Interviewer: The target is HPr, the phosphocarrier protein of the phosphotransferase system, from Gammaproteobacteria.

Its sequence is: MPAREIEIINKLGLHARAAAKFVGVAGRFPDCQVRIGRNPESLIDGKSIMAVMMLAAGKGTLVHLMTEGQQQDEAMAAIVELINNKFDEGE

The starting binder is: QRERALAGFSVEDFKDPRGRRRAIRLQERVDRLFRRLLDEDDEAAYRRIDRKMEKLRDEFFEILAEARQ

Computed backbone of the complex, before any changes:
């Protein structure tokens, strides 16, 4: 199962709009568990909008991602791409 | 030091039944707003929903902070 660290790089960080995009991308993989968190021992459900918003991960925050299930490599790649594109926010 | 923002949601962190019910309802409201956001294509409406979700997230933090005092 893929697991990695990635830095949040968009100006506003993981605020409601960014969190919604994250959950939307994760939801494209219904048979794949997606988990995210600041602490690898305390990952939250990446398909829960409230849980993702509660991370409050600002610009510069390192987060841990894990995917497990059907298309787990594709899910990881899609999420990494979203984060590295600054959640399509331009900044 | 013992009062920190929680990354996850735990019903067991809310020992006061009133605070617990309110936290659950806030989470349900945010879930419903998120599903509306998925179908929203008007930018002004999207921003209003976005701001409401942020406000509810902040209210949830307040309830959690009170529950841990």
């Amino acid at each position: 199962m893929p697991a990695r660290e990635i830095e949040i790089i968009n100006k506003l960080g993981l605020h409601a709009r960014a969190a919604a995009k994250f959950v939307g991308v994760a939801g494209r993989f219904p048979d794949c568990q997606v988990r995210i968190g600041r602490n690898p021992e305390s990952l939250i459900d990446g398909k829960s909008i409230m849980a993702v918003m509660m991370l409050a991960a600002g610009k510069g925050t390192l987060v841990h991602l894990m995917t497990e299930g059907q298309q787990q490599d594709e899910a990881m790649a899609a999420i990494v791409e979203l984060i590295n594109n600054k959640f399509d926010e331009g900044e | 030091q013992r009062e920190r923002a929680l990354a996850g949601f735990s019903v067991e962190d809310f020992k006061d039944p009133r605070g617990r019910r309110r936290a659950i309802r806030l989470q349900e409201r945010v879930d419903r707003l998120f599903r509306r956001l998925l179908d929203e294509d008007d930018e002004a409406a999207y921003r209003r929903i976005d701001r409401k979700m942020e406000k509810l997230r902040d209210e949830f933090f307040e309830i959690l902070a009170e529950a841990r005092q």

Designer: Every structure and every effect on binding here is a model's prediction, with nothing measured in an assay.

Interviewer: What does the first swap, F61→A in the binder's third helix, do?

Designer: It is predicted to be beneficial. Phenylalanine rests against target M54, and alanine still reaches it, so the ring may be more bulk than this spot needs. The variant becomes the parent sequence, against which the next swap is judged.

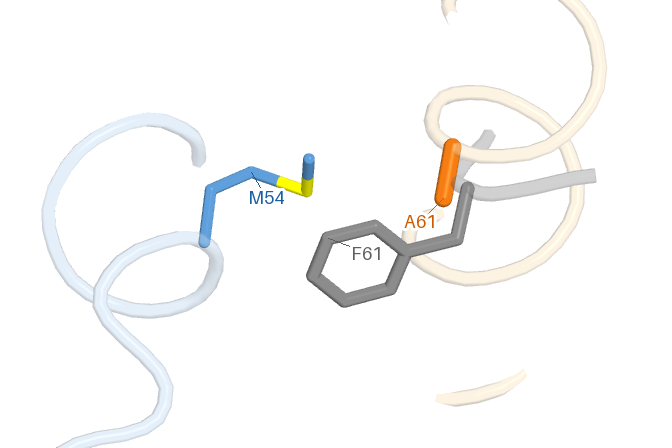
F61→A beside target M54, with the old side chain in gray, the new one in orange and the target residue in blue. In every panel, a dashed line is a polar contact in that particular model; the text follows the consensus of the predictions, so the two can differ.

Interviewer: And next door, F60→Q?

Designer: That is a large predicted loss, so F60 stays. Its ring lies against target M50 and M54, while the glutamine variant cannot be placed reliably on the target. A polar amide is probably a poor partner for these greasy methionines.

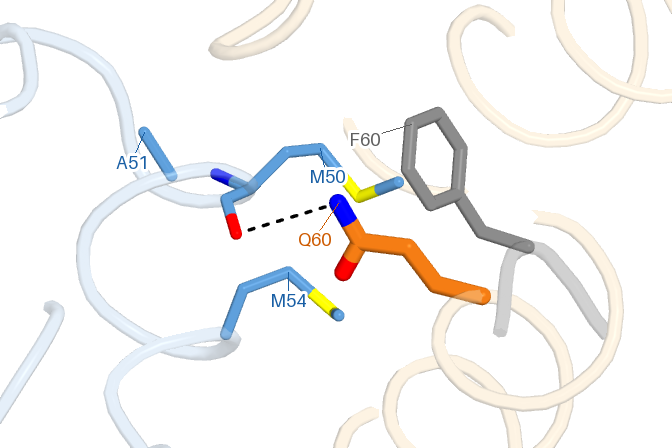
F60→Q with target M50, A51 and M54.

Interviewer: How does L38→F fare, in the second helix?

Designer: It is computed to be unfavorable and is dropped. Leucine only grazes target G24, whereas phenylalanine presses against it. The closer contact brings no benefit, perhaps because a rigid ring fits awkwardly against the target's helix.

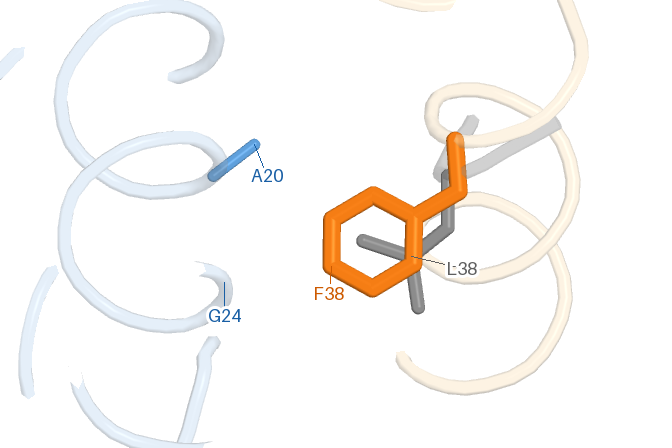
L38→F with target A20 and G24.

Interviewer: What about D50→E, in the third helix?

Designer: It is predicted to improve binding greatly and joins the parent sequence. Aspartate hardly reaches target A16 and R17. Glutamate, one carbon longer, lies along R17 and forms a salt bridge with it, so reach is the likely explanation. Elsewhere, binder F9 gains contact with target M50 and A51, and binder Q27 with M50, while binder A7 leaves M50 and binder V30 leaves target I49.

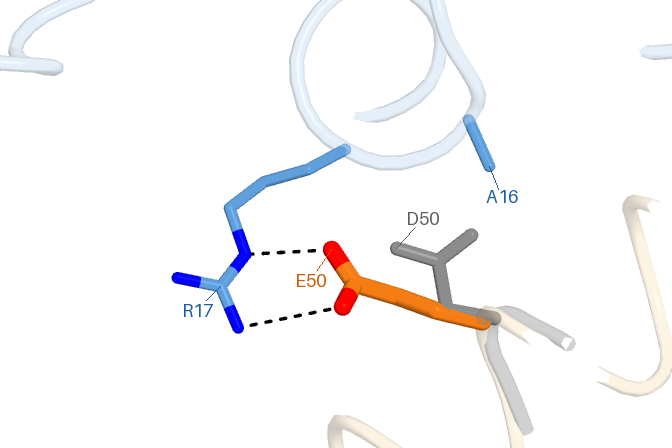
D50→E with target A16 and R17.

Interviewer: On that parent sequence, what does F60→L do?

Designer: It is predicted to impair binding and is not kept. Leucine holds on to target M50 but misses M54, and binder F9 loses target A51 and M54. Being hydrophobic seems insufficient without the ring's span.

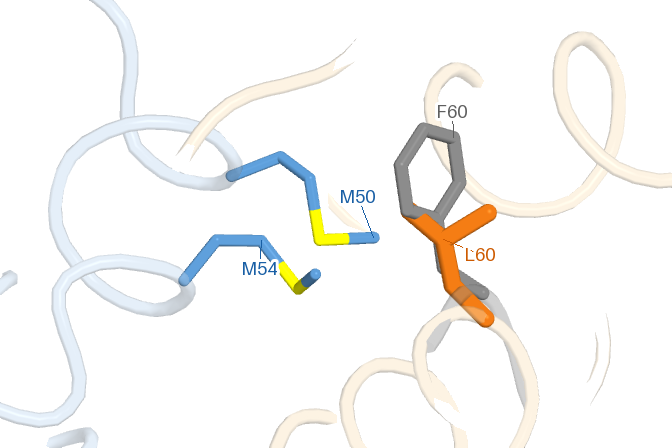
F60→L with target M50 and M54.

Interviewer: And R4→A, in the first helix?

Designer: That is predicted to be neutral. Neither arginine nor alanine makes a lasting contact with the target, which probably explains the indifference. The parent sequence keeps R4.

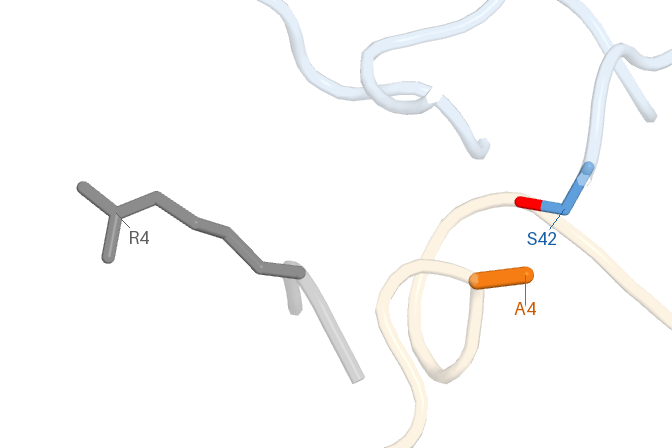
R4→A with target S42, the old binder overlaid on the new pose.

Interviewer: What comes of D31→E, in the second helix?

Designer: Essentially no change is predicted, and D31 remains. Either acid only brushes target I49, so the extra length apparently finds no partner here. Binder V30 regains contact with I49, to no evident advantage.

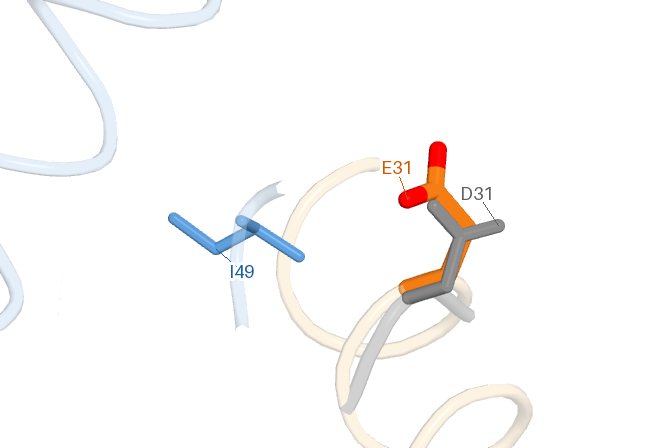
D31→E with target I49.

Interviewer: How does the round with F60→H go?

Designer: The swap is predicted to be strongly deleterious and is discarded. Histidine touches target M50 but gives up M54, and binder E54 loses its hydrogen bond to the backbone of target A16. A smaller, more polar ring seems ill suited to the methionine patch.

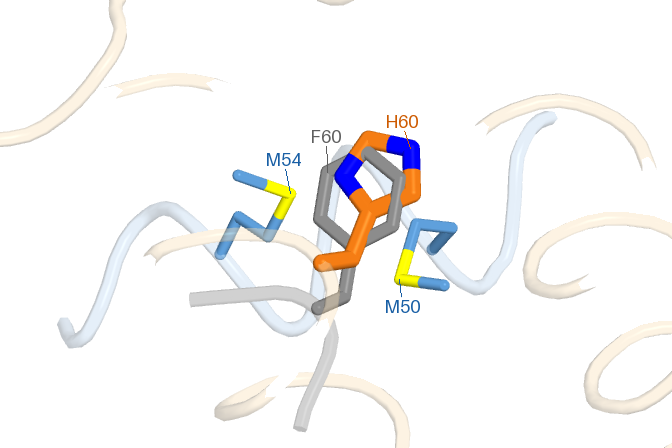
F60→H with target M50 and M54.

Interviewer: What about F34→I, in the second helix?

Designer: It brings a large predicted loss, so F34 stays. Phenylalanine covers target A20, V23 and I49, while the shorter, branched isoleucine misses V23. Binder E43 also loses its salt bridge to target R17, and binder E54 and R57 lose their hydrogen bonds to the backbone of target A16 and M53, respectively. The ring may help seat the whole binder.

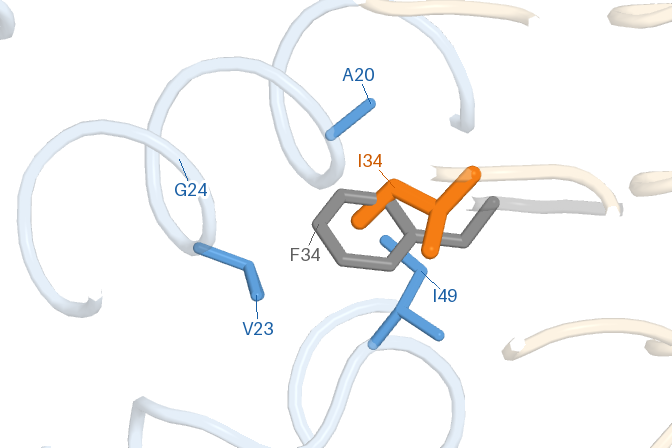
F34→I with target A20, V23, G24 and I49.

Interviewer: And F60→Y?

Designer: Tyrosine is computed to be unfavorable and is set aside. It meets target M50 and M54 as phenylalanine does, but binder F9 loses M50, and the hydrogen bond from binder E54 to target A16 disappears. Accommodating the hydroxyl may disturb the surrounding fit.

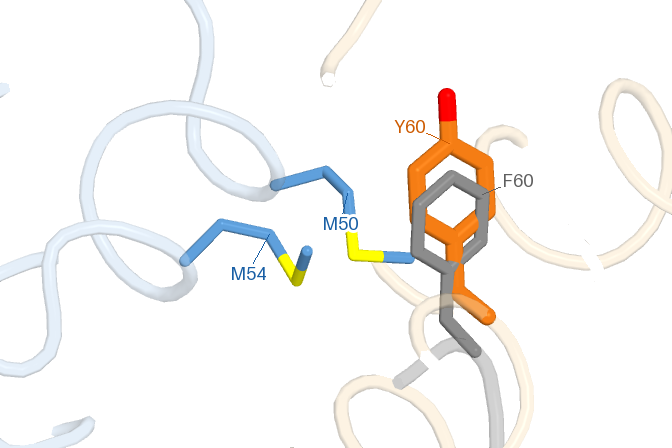
F60→Y with target M50 and M54.

Interviewer: What does E54→M do, in the binder's third helix?

Designer: It is predicted to impair binding, so glutamate stays. Methionine still leans on target A16 but lacks the carboxylate that hydrogen bonds to its backbone, a plausible cause. Binder F9 and Q27 also come away from target M50, and F9 from target A51.

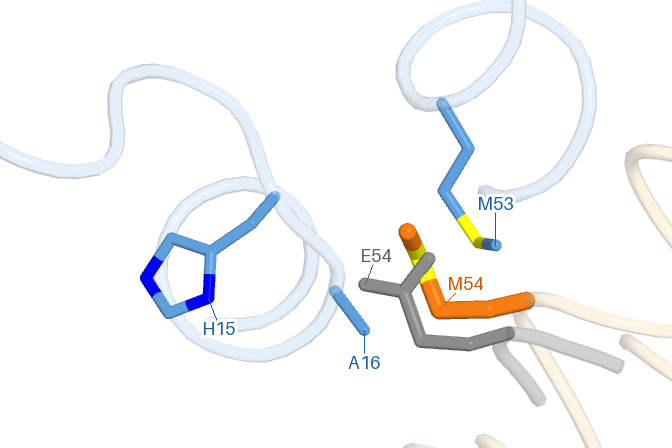
Binder E54→M with target H15, A16 and M53.

Interviewer: And its neighbor on the binder, M53→K?

Designer: That is computed to be highly unfavorable and is not carried forward. The binder's methionine nestles against target I49 and M53. Lysine instead meets target M53 and M54, and the binder shifts: its Q27 and D31 pick up target S48, while its F34 loses target V23 and its E50 no longer lies along target R17. A charge is probably hard to accommodate in this nonpolar spot.

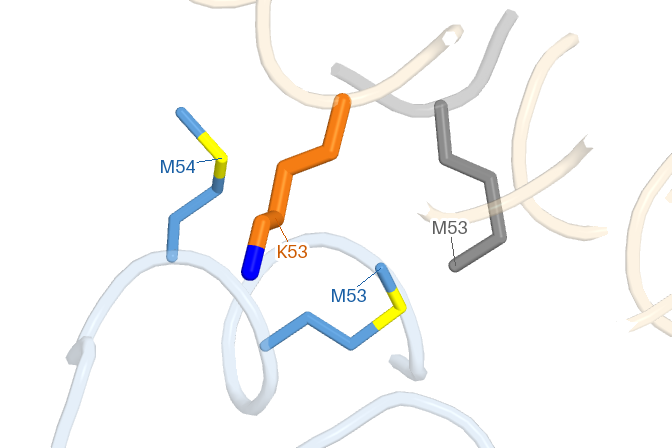
Binder M53→K with target M53 and M54, the old binder overlaid on the new pose.

Interviewer: What happens with A61→M?

Designer: The result is a predicted loss, and alanine stays. Both side chains touch target M54, but with methionine, binder F9 loses target M50 and A51, and binder E54 loses its hydrogen bond to target A16. Since alanine also outperforms phenylalanine, this position appears to prefer something small.

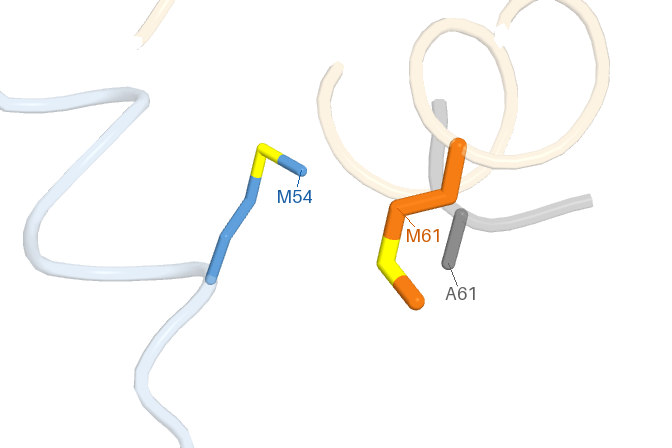
A61→M with target M54.

Interviewer: How about F60→I?

Designer: It is predicted to impair binding severely and is dropped. Isoleucine retains target M50 without reaching M54, and binder F9 loses target M50, A51 and M54. Branching close to the backbone may make it a poorer substitute than leucine in this helix.

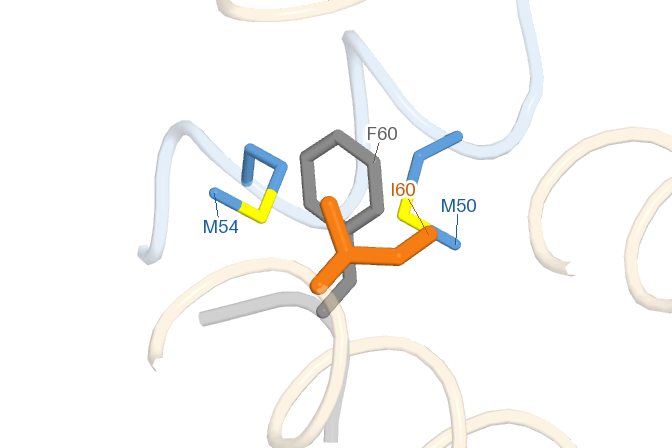
F60→I with target M50 and M54.

Interviewer: What does the binder swap M53→S give?

Designer: A large predicted loss, leaving the parent sequence unchanged. Methionine contacts target I49 and M53, but with serine no dependable arrangement of the complex emerges. Taken with lysine, this suggests the position needs both length and nonpolar character.

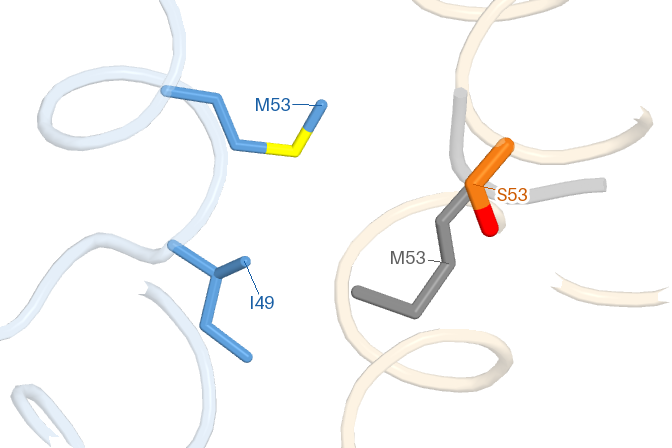
Binder M53→S with target I49 and M53.

Interviewer: And D31→I?

Designer: It is predicted to be deleterious, so D31 is retained. Isoleucine, like aspartate, only skims target I49. Binder A7 gains target M50 and binder V30 gains I49, while binder F9 loses M50. These mixed changes do not clearly explain the result.

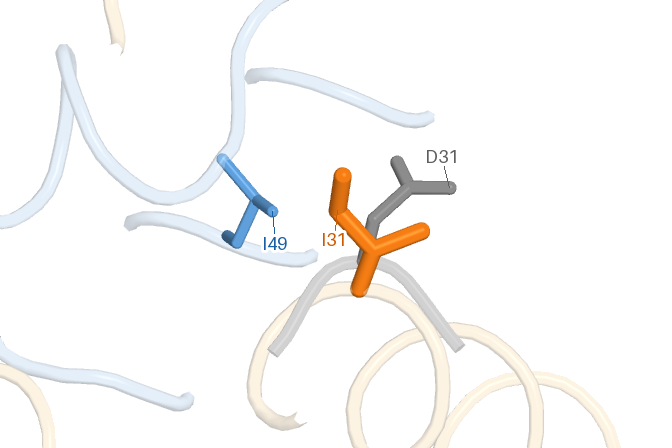
D31→I with target I49.

Interviewer: What about Y46→S, in the third helix?

Designer: That is a predicted gain, and serine enters the parent sequence. Tyrosine lies against target R17, whereas serine scarcely reaches it, and a backbone hydrogen bond appears between binder A7 and target S42. Removing the ring may give R17 more room beside binder E43 and E50, though the contacts do not establish this.

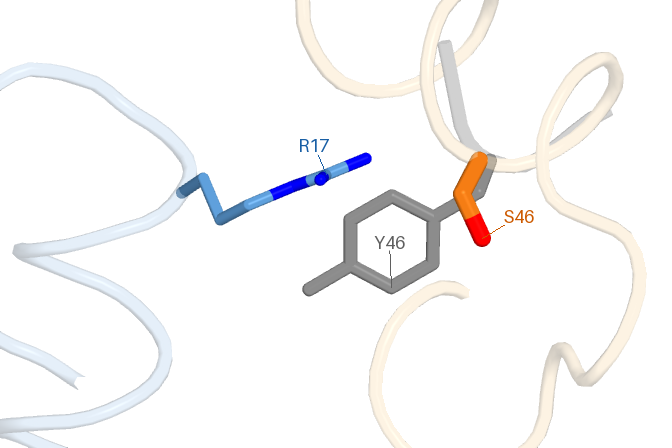
Y46→S with target R17.

Interviewer: Which design comes out best overall?

Designer: The one carrying F61→A, D50→E and Y46→S. It shows a large predicted gain over the start, and its interface is modelled with confidence.

Its sequence is: QRERALAGFSVEDFKDPRGRRRAIRLQERVDRLFRRLLDEDDEAASRRIERKMEKLRDEFAEILAEARQ

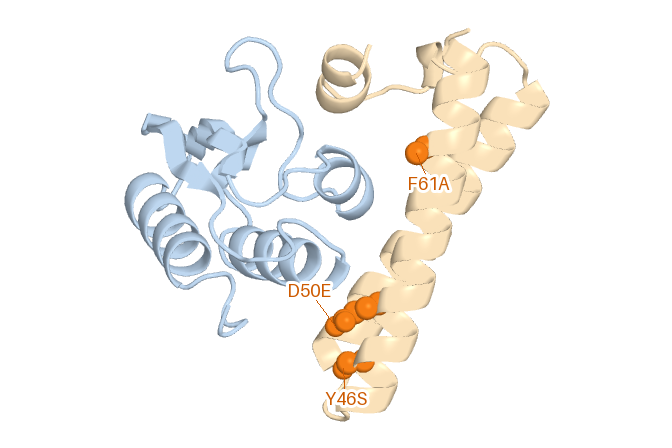
The final complex, with the target in pale blue, the binder in pale orange and side chains that differ from the start as orange spheres.

Interviewer: So what does this target want from a binder?

Designer: The predictions favor well-fitted nonpolar side chains over its hydrophobic surface. Binder F60 spans target M50 and M54, binder M53 meets target I49 and M53, and binder F34 covers target A20, V23 and I49. Binder F9, Q27, V30 and R57 also line the methionine patch, though no swap tests them.

Among polar contacts, they favor glutamate at binder position 50, long enough to join binder E43 in pairing with target R17, and glutamate at 54 to hydrogen bond with the backbone of target A16. Small residues do better at binder positions 46 and 61, namely serine and alanine.

They argue against polar or charged replacements at binder positions 53 and 60, and even against leucine, isoleucine or tyrosine at 60. Isoleucine at 31 or 34 and phenylalanine at 38 are also disfavored, as is extra bulk at 61.